The target is the WG repeat protein from Commensalibacter.

Target sequence: MKISYIVACLMVGFTMSNTVLAQPNYVSPAAPNSNQVGTTITKVDKQGYIFNSSGVCIARIDKNGNIFDGNIRNLGRIYKNGYSYNAKNDNLGHVDKKGNIFTDYNVLLGKVDKNGEVYNSNNVKVGQVDKSRKPTALFLLLPESSLFSQ

Starting nanobody, numbered sequentially along its chain: QVQLVETGGGLVQAGGSLRLSCAASGSTFSSYIMGWFRQAPGKEREFVATINQSGTNTYYADSVKGRFTISRDNGKNMVYLQMHSLKPEDTAIYYCAAIDASGLYSFYIKYYWGQGTQVTVSS

Here is the predicted structure of the unmutated complex.
């Protein structure tokens, strides 16, 4: 049995069918009670939930590619063509069809393989995304503040 | 933080070769991804080549692949672009870039640019 990040996000997301109610400071069901949660992204699941290195759910991607934190603050948007933008509409970079991951100036940051495993430019594994969500691999290689700074 | 100075540009005949050099000064050269970019008159700056921090992984624009080779020497804080089979369309100002993806000094990817060196390829 694995304690799934999906289960942790579904505990917060049990309010998803009741999301008209004010959401808490959404970071996950295990959201820090008192501490600043790390924003280094290491996993994106099939449902678009985004997890940090401690397994805490810190953001989600909606059906339109909009990215929200636990305070329903829009962090940016990811497009099906592989390009992503922050909330100010600055280009954050992209992932191509071969799984190469680039900055806004087309500098190679790393790659994502067919199974969704993400590697930096030194070929060190930094995390995993669902294979249906390979464009999200960019967020595992960006400076951790790129999405979460305002 | 890092200053970059390009050298080795000049006038060359089509089919010729040039080697561009980029000297880096300042801290932490080996922690940067390094790259070459170029800008022709009236065009946007475009990507040419990058090399990872250790020098073991390179990537090239399709227009230069097989003709250009990027390399680095972390002991000397140098980056090079060896250019062969030059074409008139390679004429541009070539810029060395240092790329900091660590987040230590910026919210985003931080780019440090050199002043550029002119390459002119005559037909």
């Amino acid at each position: 049995m694995k304690i799934s990040y999906i289960v942790a996000c579904l505990m917060v997301g049990f309010t998803m069918s009741n999301t008209v109610l004010a959401q808490p400071n959404y970071v996950s069901p295990a959201a820090p009670n008192s501490n600043q949660v790390g924003t280094t992204i290491t996993k994106v699941d099939k449902q678009g939930y985004i997890f940090n290195s401690s397994g805490v759910c810190i953001a989600r991607i909606d059906k339109n590619g909009n990215i929200f934190d636990g305070n329903i603050r829009n962090l940016g948007r990811i497009y099906k063509n592989g390009y992503s933008y922050n909330a100010k509409n600055d280009n954050l970079g992209h992932v191509d069809k071969k799984g190469n991951i680039f900055t806004d100036y087309n500098v190679l940051l790393g790659k994502v393989d067919k199974n969704g495993e993400v590697y930096n430019s030194n070929n060190v594994k930094v995390g995993q995304v669902d294979k249906s969500r390979k464009p999200t691999a960019l967020f595992l290689l960006l400076p951790e503040s790129s999405l979460f700074s305002q | 933080q890092v200053q970059l100075v390009e050298t080795g540009g000049g006038l060359v005949q089509a089919g010729g070769s040039l080697r561009l050099s980029c000297a880096a000064s300042g801290s932490t050269f080996s922690s940067y991804i390094m790259g070459w970019f170029r800008q022709a008159p009236g065009k946007e700056r475009e990507f040419v080549a990058t090399i990872n921090q250790s020098g073991t992984n390179t990537y090239y624009a399709d227009s230069v692949k097989g003709r250009f080779t990027i390399s680095r020497d972390n002991g000397k804080n140098m980056v090079y672009l060896q250019m062969h089979s030059l074409k008139p369309e390679d004429t541009a100002i070539y810029y060395c870039a240092a790329i900091d993806a660590s987040g230590l000094y910026s919210f985003y990817i931080k780019y440090y640019w050199g002043q550029g060196t002119q390459v002119t390829v005559s037909s």

The structures here are computed, so every effect on binding is a prediction rather than a measurement.

What happens when the binder's CDR3 takes S106V and Y111Q together? S106 only grazes target S145, while Y111 hydrogen-bonds to target T103 and D104 and rests against Y105. Predicted binding is far weaker than for the starting design. The variant has no reliable pose, and although losing the tyrosine's contacts is a plausible cause, the two changes cannot be separated.

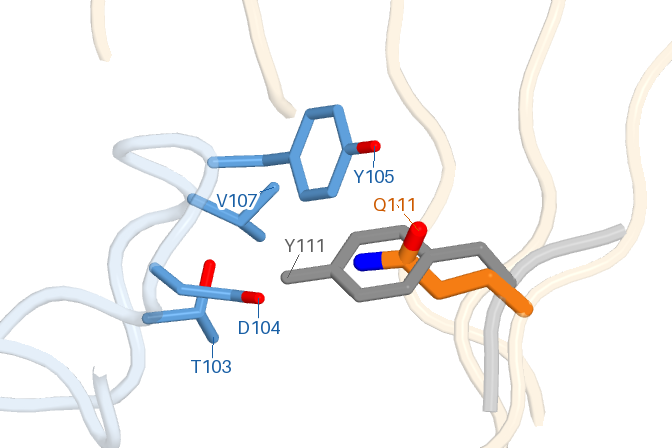
Y111Q overlaid on the earlier pose, with the old side chain gray, the new one orange, and target T103, D104, Y105 and V107 blue. In every panel, a dashed line is a polar contact in that particular model; the discussion ignores those that don't recur across predictions.

How does the binder fare with T50L and Y111L? T50, in CDR2, sits against target V107, and Y111 engages the target loop from T103 to Y105. The predicted effect is strongly negative, and the binder's placement becomes uncertain. Leucine cannot supply the tyrosine's side-chain hydrogen bonds, though extra bulk at position 50 may also matter.

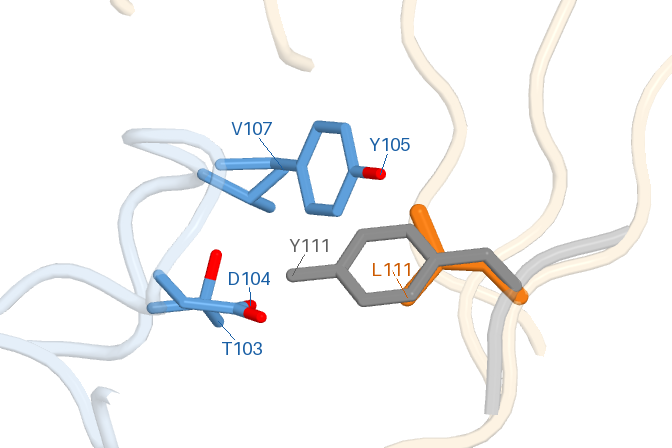
Y111L overlaid on the earlier pose, beside target T103, D104, Y105 and V107.

What about A101M and Y108L, both in CDR3? A101 lies just within reach of target L109, L142 and P143, and Y108 leans on target S146. The modelled interaction gets weaker. Methionine now packs against target L109 and P143, and leucine keeps the contact with S146, so the contacts do not explain the loss.

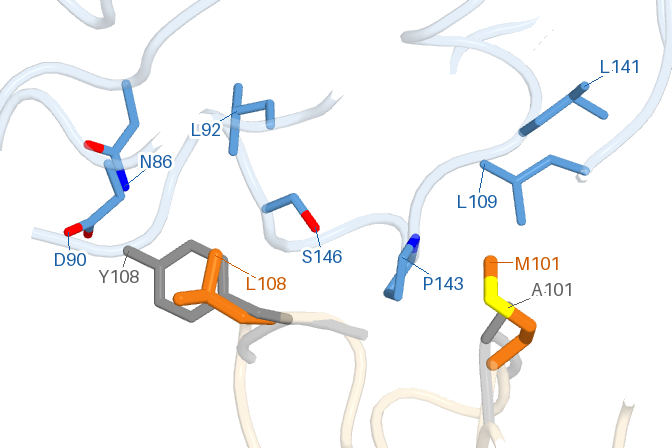
Y108L and A101M, with target residues including L109, L141, P143 and S146.

What does S106R do on its own? The binder's serine has only a glancing contact with target S145. Predicted binding is weaker, and no dependable pose emerges. A long, charged arginine may be hard to accommodate here, even though the serine seems to contribute little.

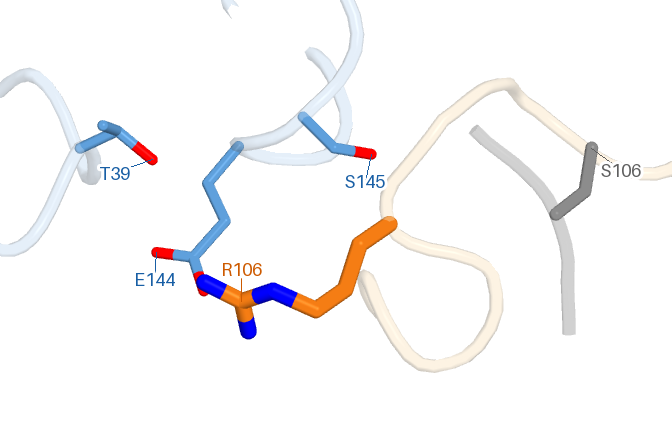
S106R overlaid on the earlier pose, near target T39, E144 and S145.

What if CDR3 gains an aromatic ring through I109F? The isoleucine nestles against target T103, L142 and P143. The modelled interaction gets much weaker. There is no trustworthy pose to inspect, but this largely nonpolar patch may fit a branched side chain better than a broad, rigid ring.

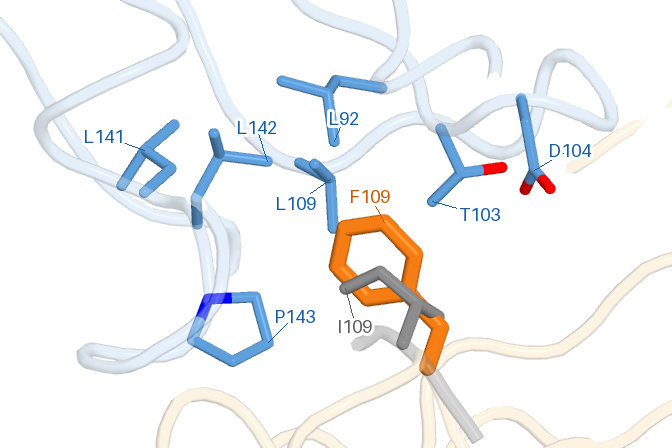
I109F among target residues including T103, L109, L142 and P143.

Does adding a charge to CDR2 with Q53E make a difference? The glutamine forms a hydrogen bond with target S121. Predicted binding is essentially unchanged, so the starting design stays. Glutamate keeps that bond, which suggests that either side chain can partner the serine.

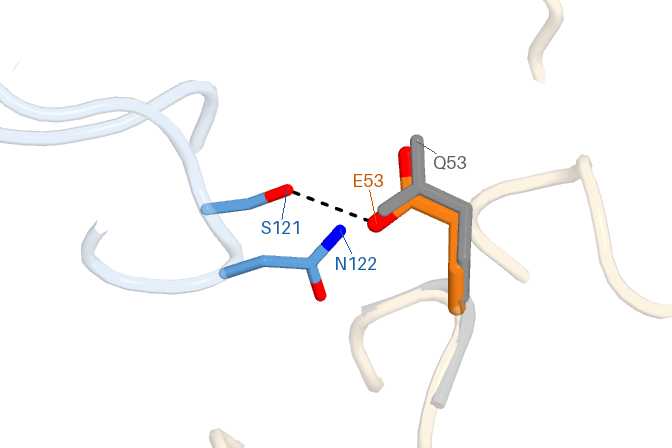
Q53E next to target S121 and N122.

What comes of Y111G alone? This change removes the binder side chain that meets target T103, D104 and Y105. The predicted effect is sharply negative, with no convincing pose. This round isolates position 111 and suggests that the tyrosine's hydrogen bonds and ring packing are important, although glycine may also loosen the backbone.

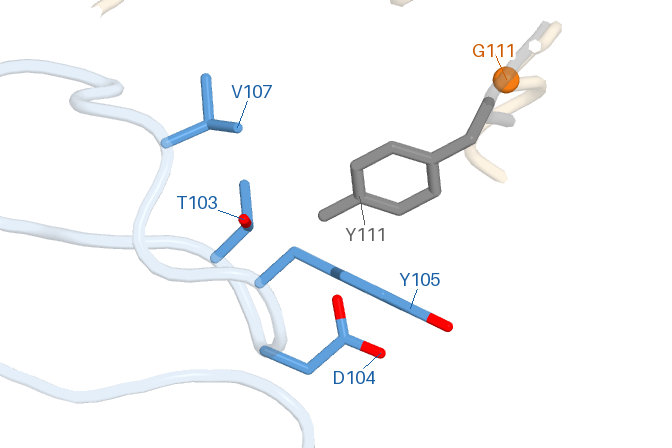
Y111G overlaid on the earlier pose, with target T103, D104, Y105 and V107.

How do I99V and F107G play out in CDR3? I99 touches target V107, while F107 lies against target S145 and S149 and uses its backbone to hydrogen-bond with S145 and S146. Predicted binding is stronger, and this becomes the best design so far, with both changes carried forward.

Valine still meets target V107, but glycine only skims P143, S145 and S146. Binder Y108 picks up target S145, while binder T50 loses target V107 and binder I109 loses target L142. These contacts do not readily explain the gain. Glycine might let the loop settle more comfortably, but either change could be responsible.

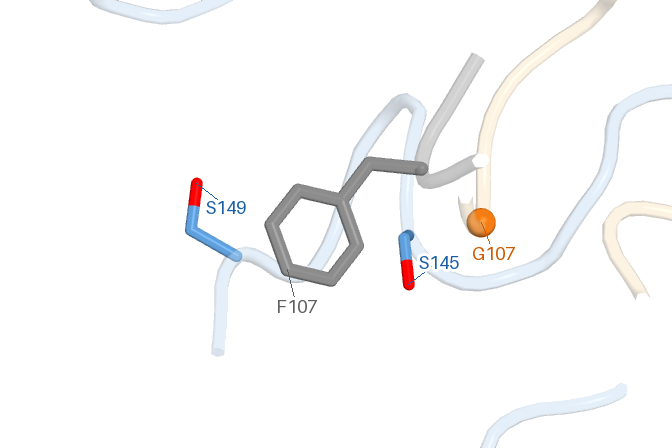
F107G beside target S145 and S149.

Where does I109T take this new design? The binder's isoleucine now rests on target T103, L109 and P143. Predicted binding is much weaker than for the best design so far. Threonine merely brushes target T103, L142 and P143, and binder Y108 loses its contact with target S145. A smaller, more polar side chain probably covers this patch poorly.

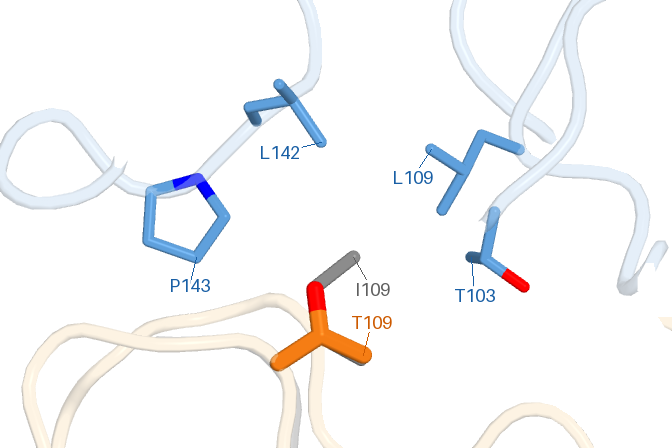
I109T with target T103, L109, L142 and P143.

What is the effect of pairing I33Y with Y111S? I33, in CDR1, lightly touches target V107, L108, L109 and S121, and Y111 still holds target T103 through Y105. The modelled interaction gets far weaker, leaving no clear pose. Serine has a hydroxyl but lacks tyrosine's reach and ring, which could be explanation enough, so the effect of I33Y remains unknown.

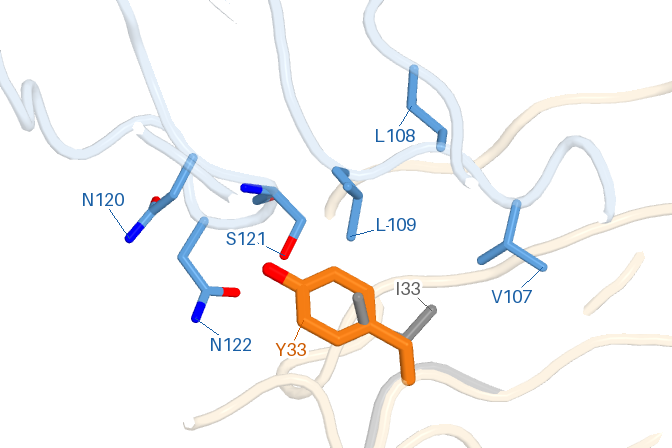
I33Y overlaid on the earlier pose, near target residues including V107, L108, L109 and S121.

How does CDR3 respond to I109P? Proline replaces the isoleucine that contacts target T103, L109 and P143. The predicted effect is large and negative, and the binder cannot be placed reliably. Proline may distort the loop, but together with phenylalanine and threonine it points to a broader preference for isoleucine's size, shape and nonpolar character.

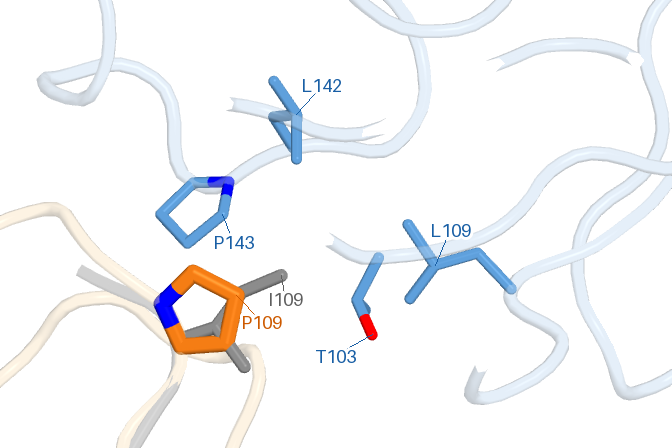
I109P beside target T103, L109, L142 and P143.

What do V99W and Y108M do together? In the binder's CDR3, V99 contacts target V107, and Y108 lies along target S145 and S146. Predicted binding comes out far weaker, without a credible pose. Tryptophan may crowd a site that accepts valine or isoleucine, or methionine may be a poor substitute for the flat ring.

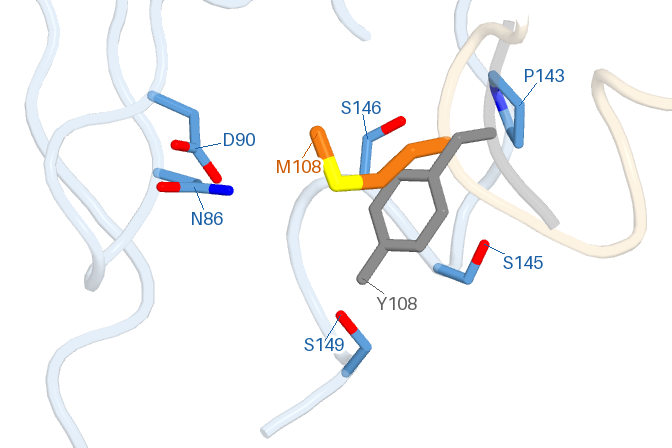
Y108M with target residues including P143, S145, S146 and S149.

What follows from Y59T in CDR2? The tyrosine packs against target F102 and L108. Here the modelled interaction gets weaker. Threonine retains L108 but no longer reaches F102. Binder N57 also loses its hydrogen bond to the backbone of target S121, although binder T50 regains target V107. The ring probably helps by spanning both hydrophobic side chains.

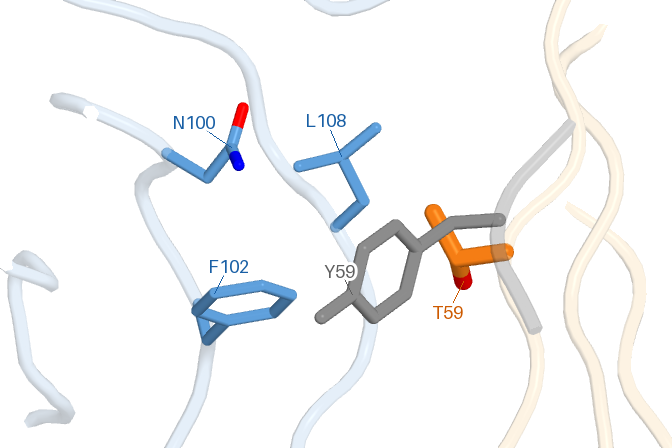
Y59T near target N100, F102 and L108.

And what if CDR3 carries A101L and Y111M? A101 makes faint contact with target L109 and P143, while Y111 bonds to target T103 and D104 and sits against Y105. The predicted effect is heavily negative, and the pose is unresolved. Methionine has neither ring nor hydroxyl, so the loss fits the other changes at position 111, though the leucine may contribute.

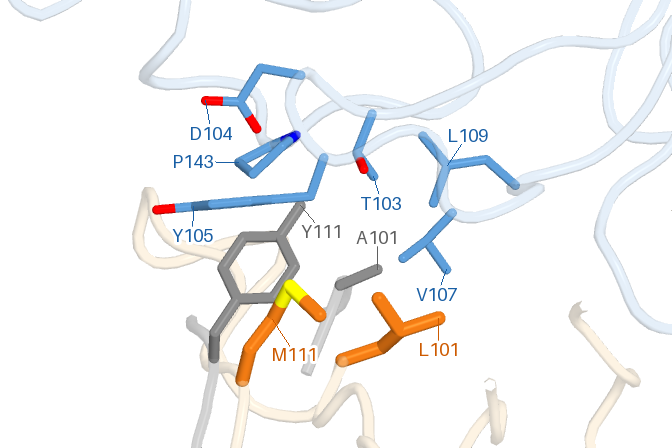
Y111M and A101L, with target T103, D104, Y105, V107, L109 and P143.

How does N52Y in CDR2 turn out? The asparagine touches target S121 and hydrogen-bonds to its backbone, as well as to target N122. Predicted binding is far stronger, and the change is kept.

Tyrosine gives up those hydrogen bonds and lies across target L108, S121 and N123. Binder I33 now packs against target L109 and S121, and binder Q53 against S121, while binder N57 loses its bond to that serine's backbone. The likely reason for the gain is that a broad ring and a closer fit around it outweigh the lost polar contacts.

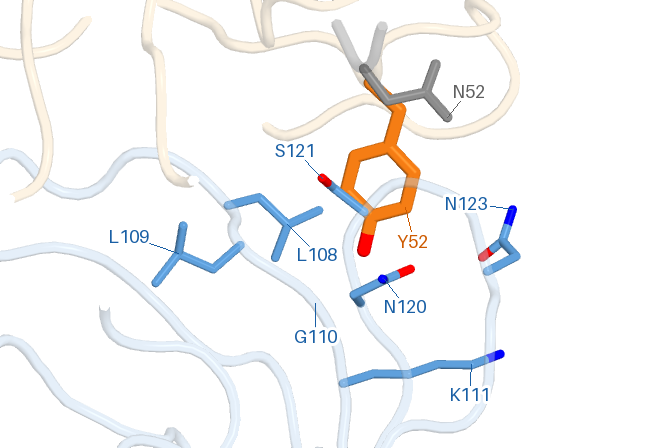
N52Y among target residues including L108, L109, S121 and N123.

The best design overall combines N52Y, I99V and F107G. Its predicted binding is far stronger than that of the starting nanobody, and its interface is modelled with confidence.

Final sequence: QVQLVETGGGLVQAGGSLRLSCAASGSTFSSYIMGWFRQAPGKEREFVATIYQSGTNTYYADSVKGRFTISRDNGKNMVYLQMHSLKPEDTAIYYCAAVDASGLYSGYIKYYWGQGTQVTVSS

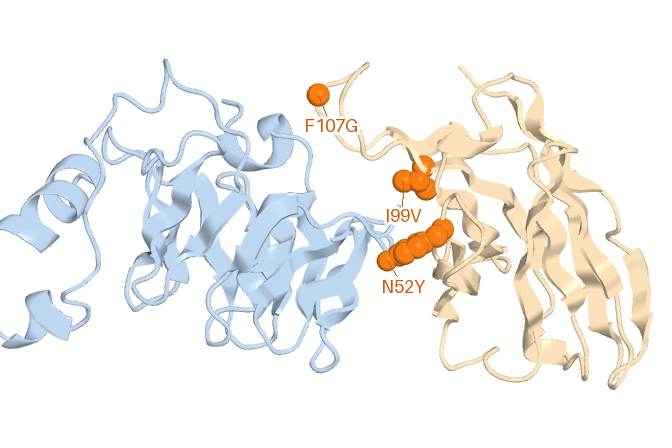
The whole final complex, with the target pale blue, the binder pale orange, and side chains that differ from the start as orange spheres.

So what does this target want from a binder? The predictions favor aromatic and aliphatic side chains covering the target's stretch from F102 to L109. The clearest cases are binder Y111, hydrogen-bonding to target T103 and D104 while resting on Y105, and binder I109, fitted against target T103, L109 and P143. In CDR2, they favor tyrosine at 52 to span target L108, S121 and N123, and at 59 to bridge target F102 and L108.

Around this core, the binder's framework residues F37 and F47, which go untested, cover target Y105 to V107. Binder position 53 accepts glutamine or glutamate as a partner for target S121, and binder V99 and G107 are favored as a pair.

The predictions argue against replacing Y111, putting a ring, a small polar residue or proline at binder position 109, shortening Y59 to threonine, or placing arginine at binder position 106. Bulkier residues at binder positions 33, 50, 99 and 101, and replacements for Y108, appear only in paired changes with weaker predicted binding, so the case against each is less certain.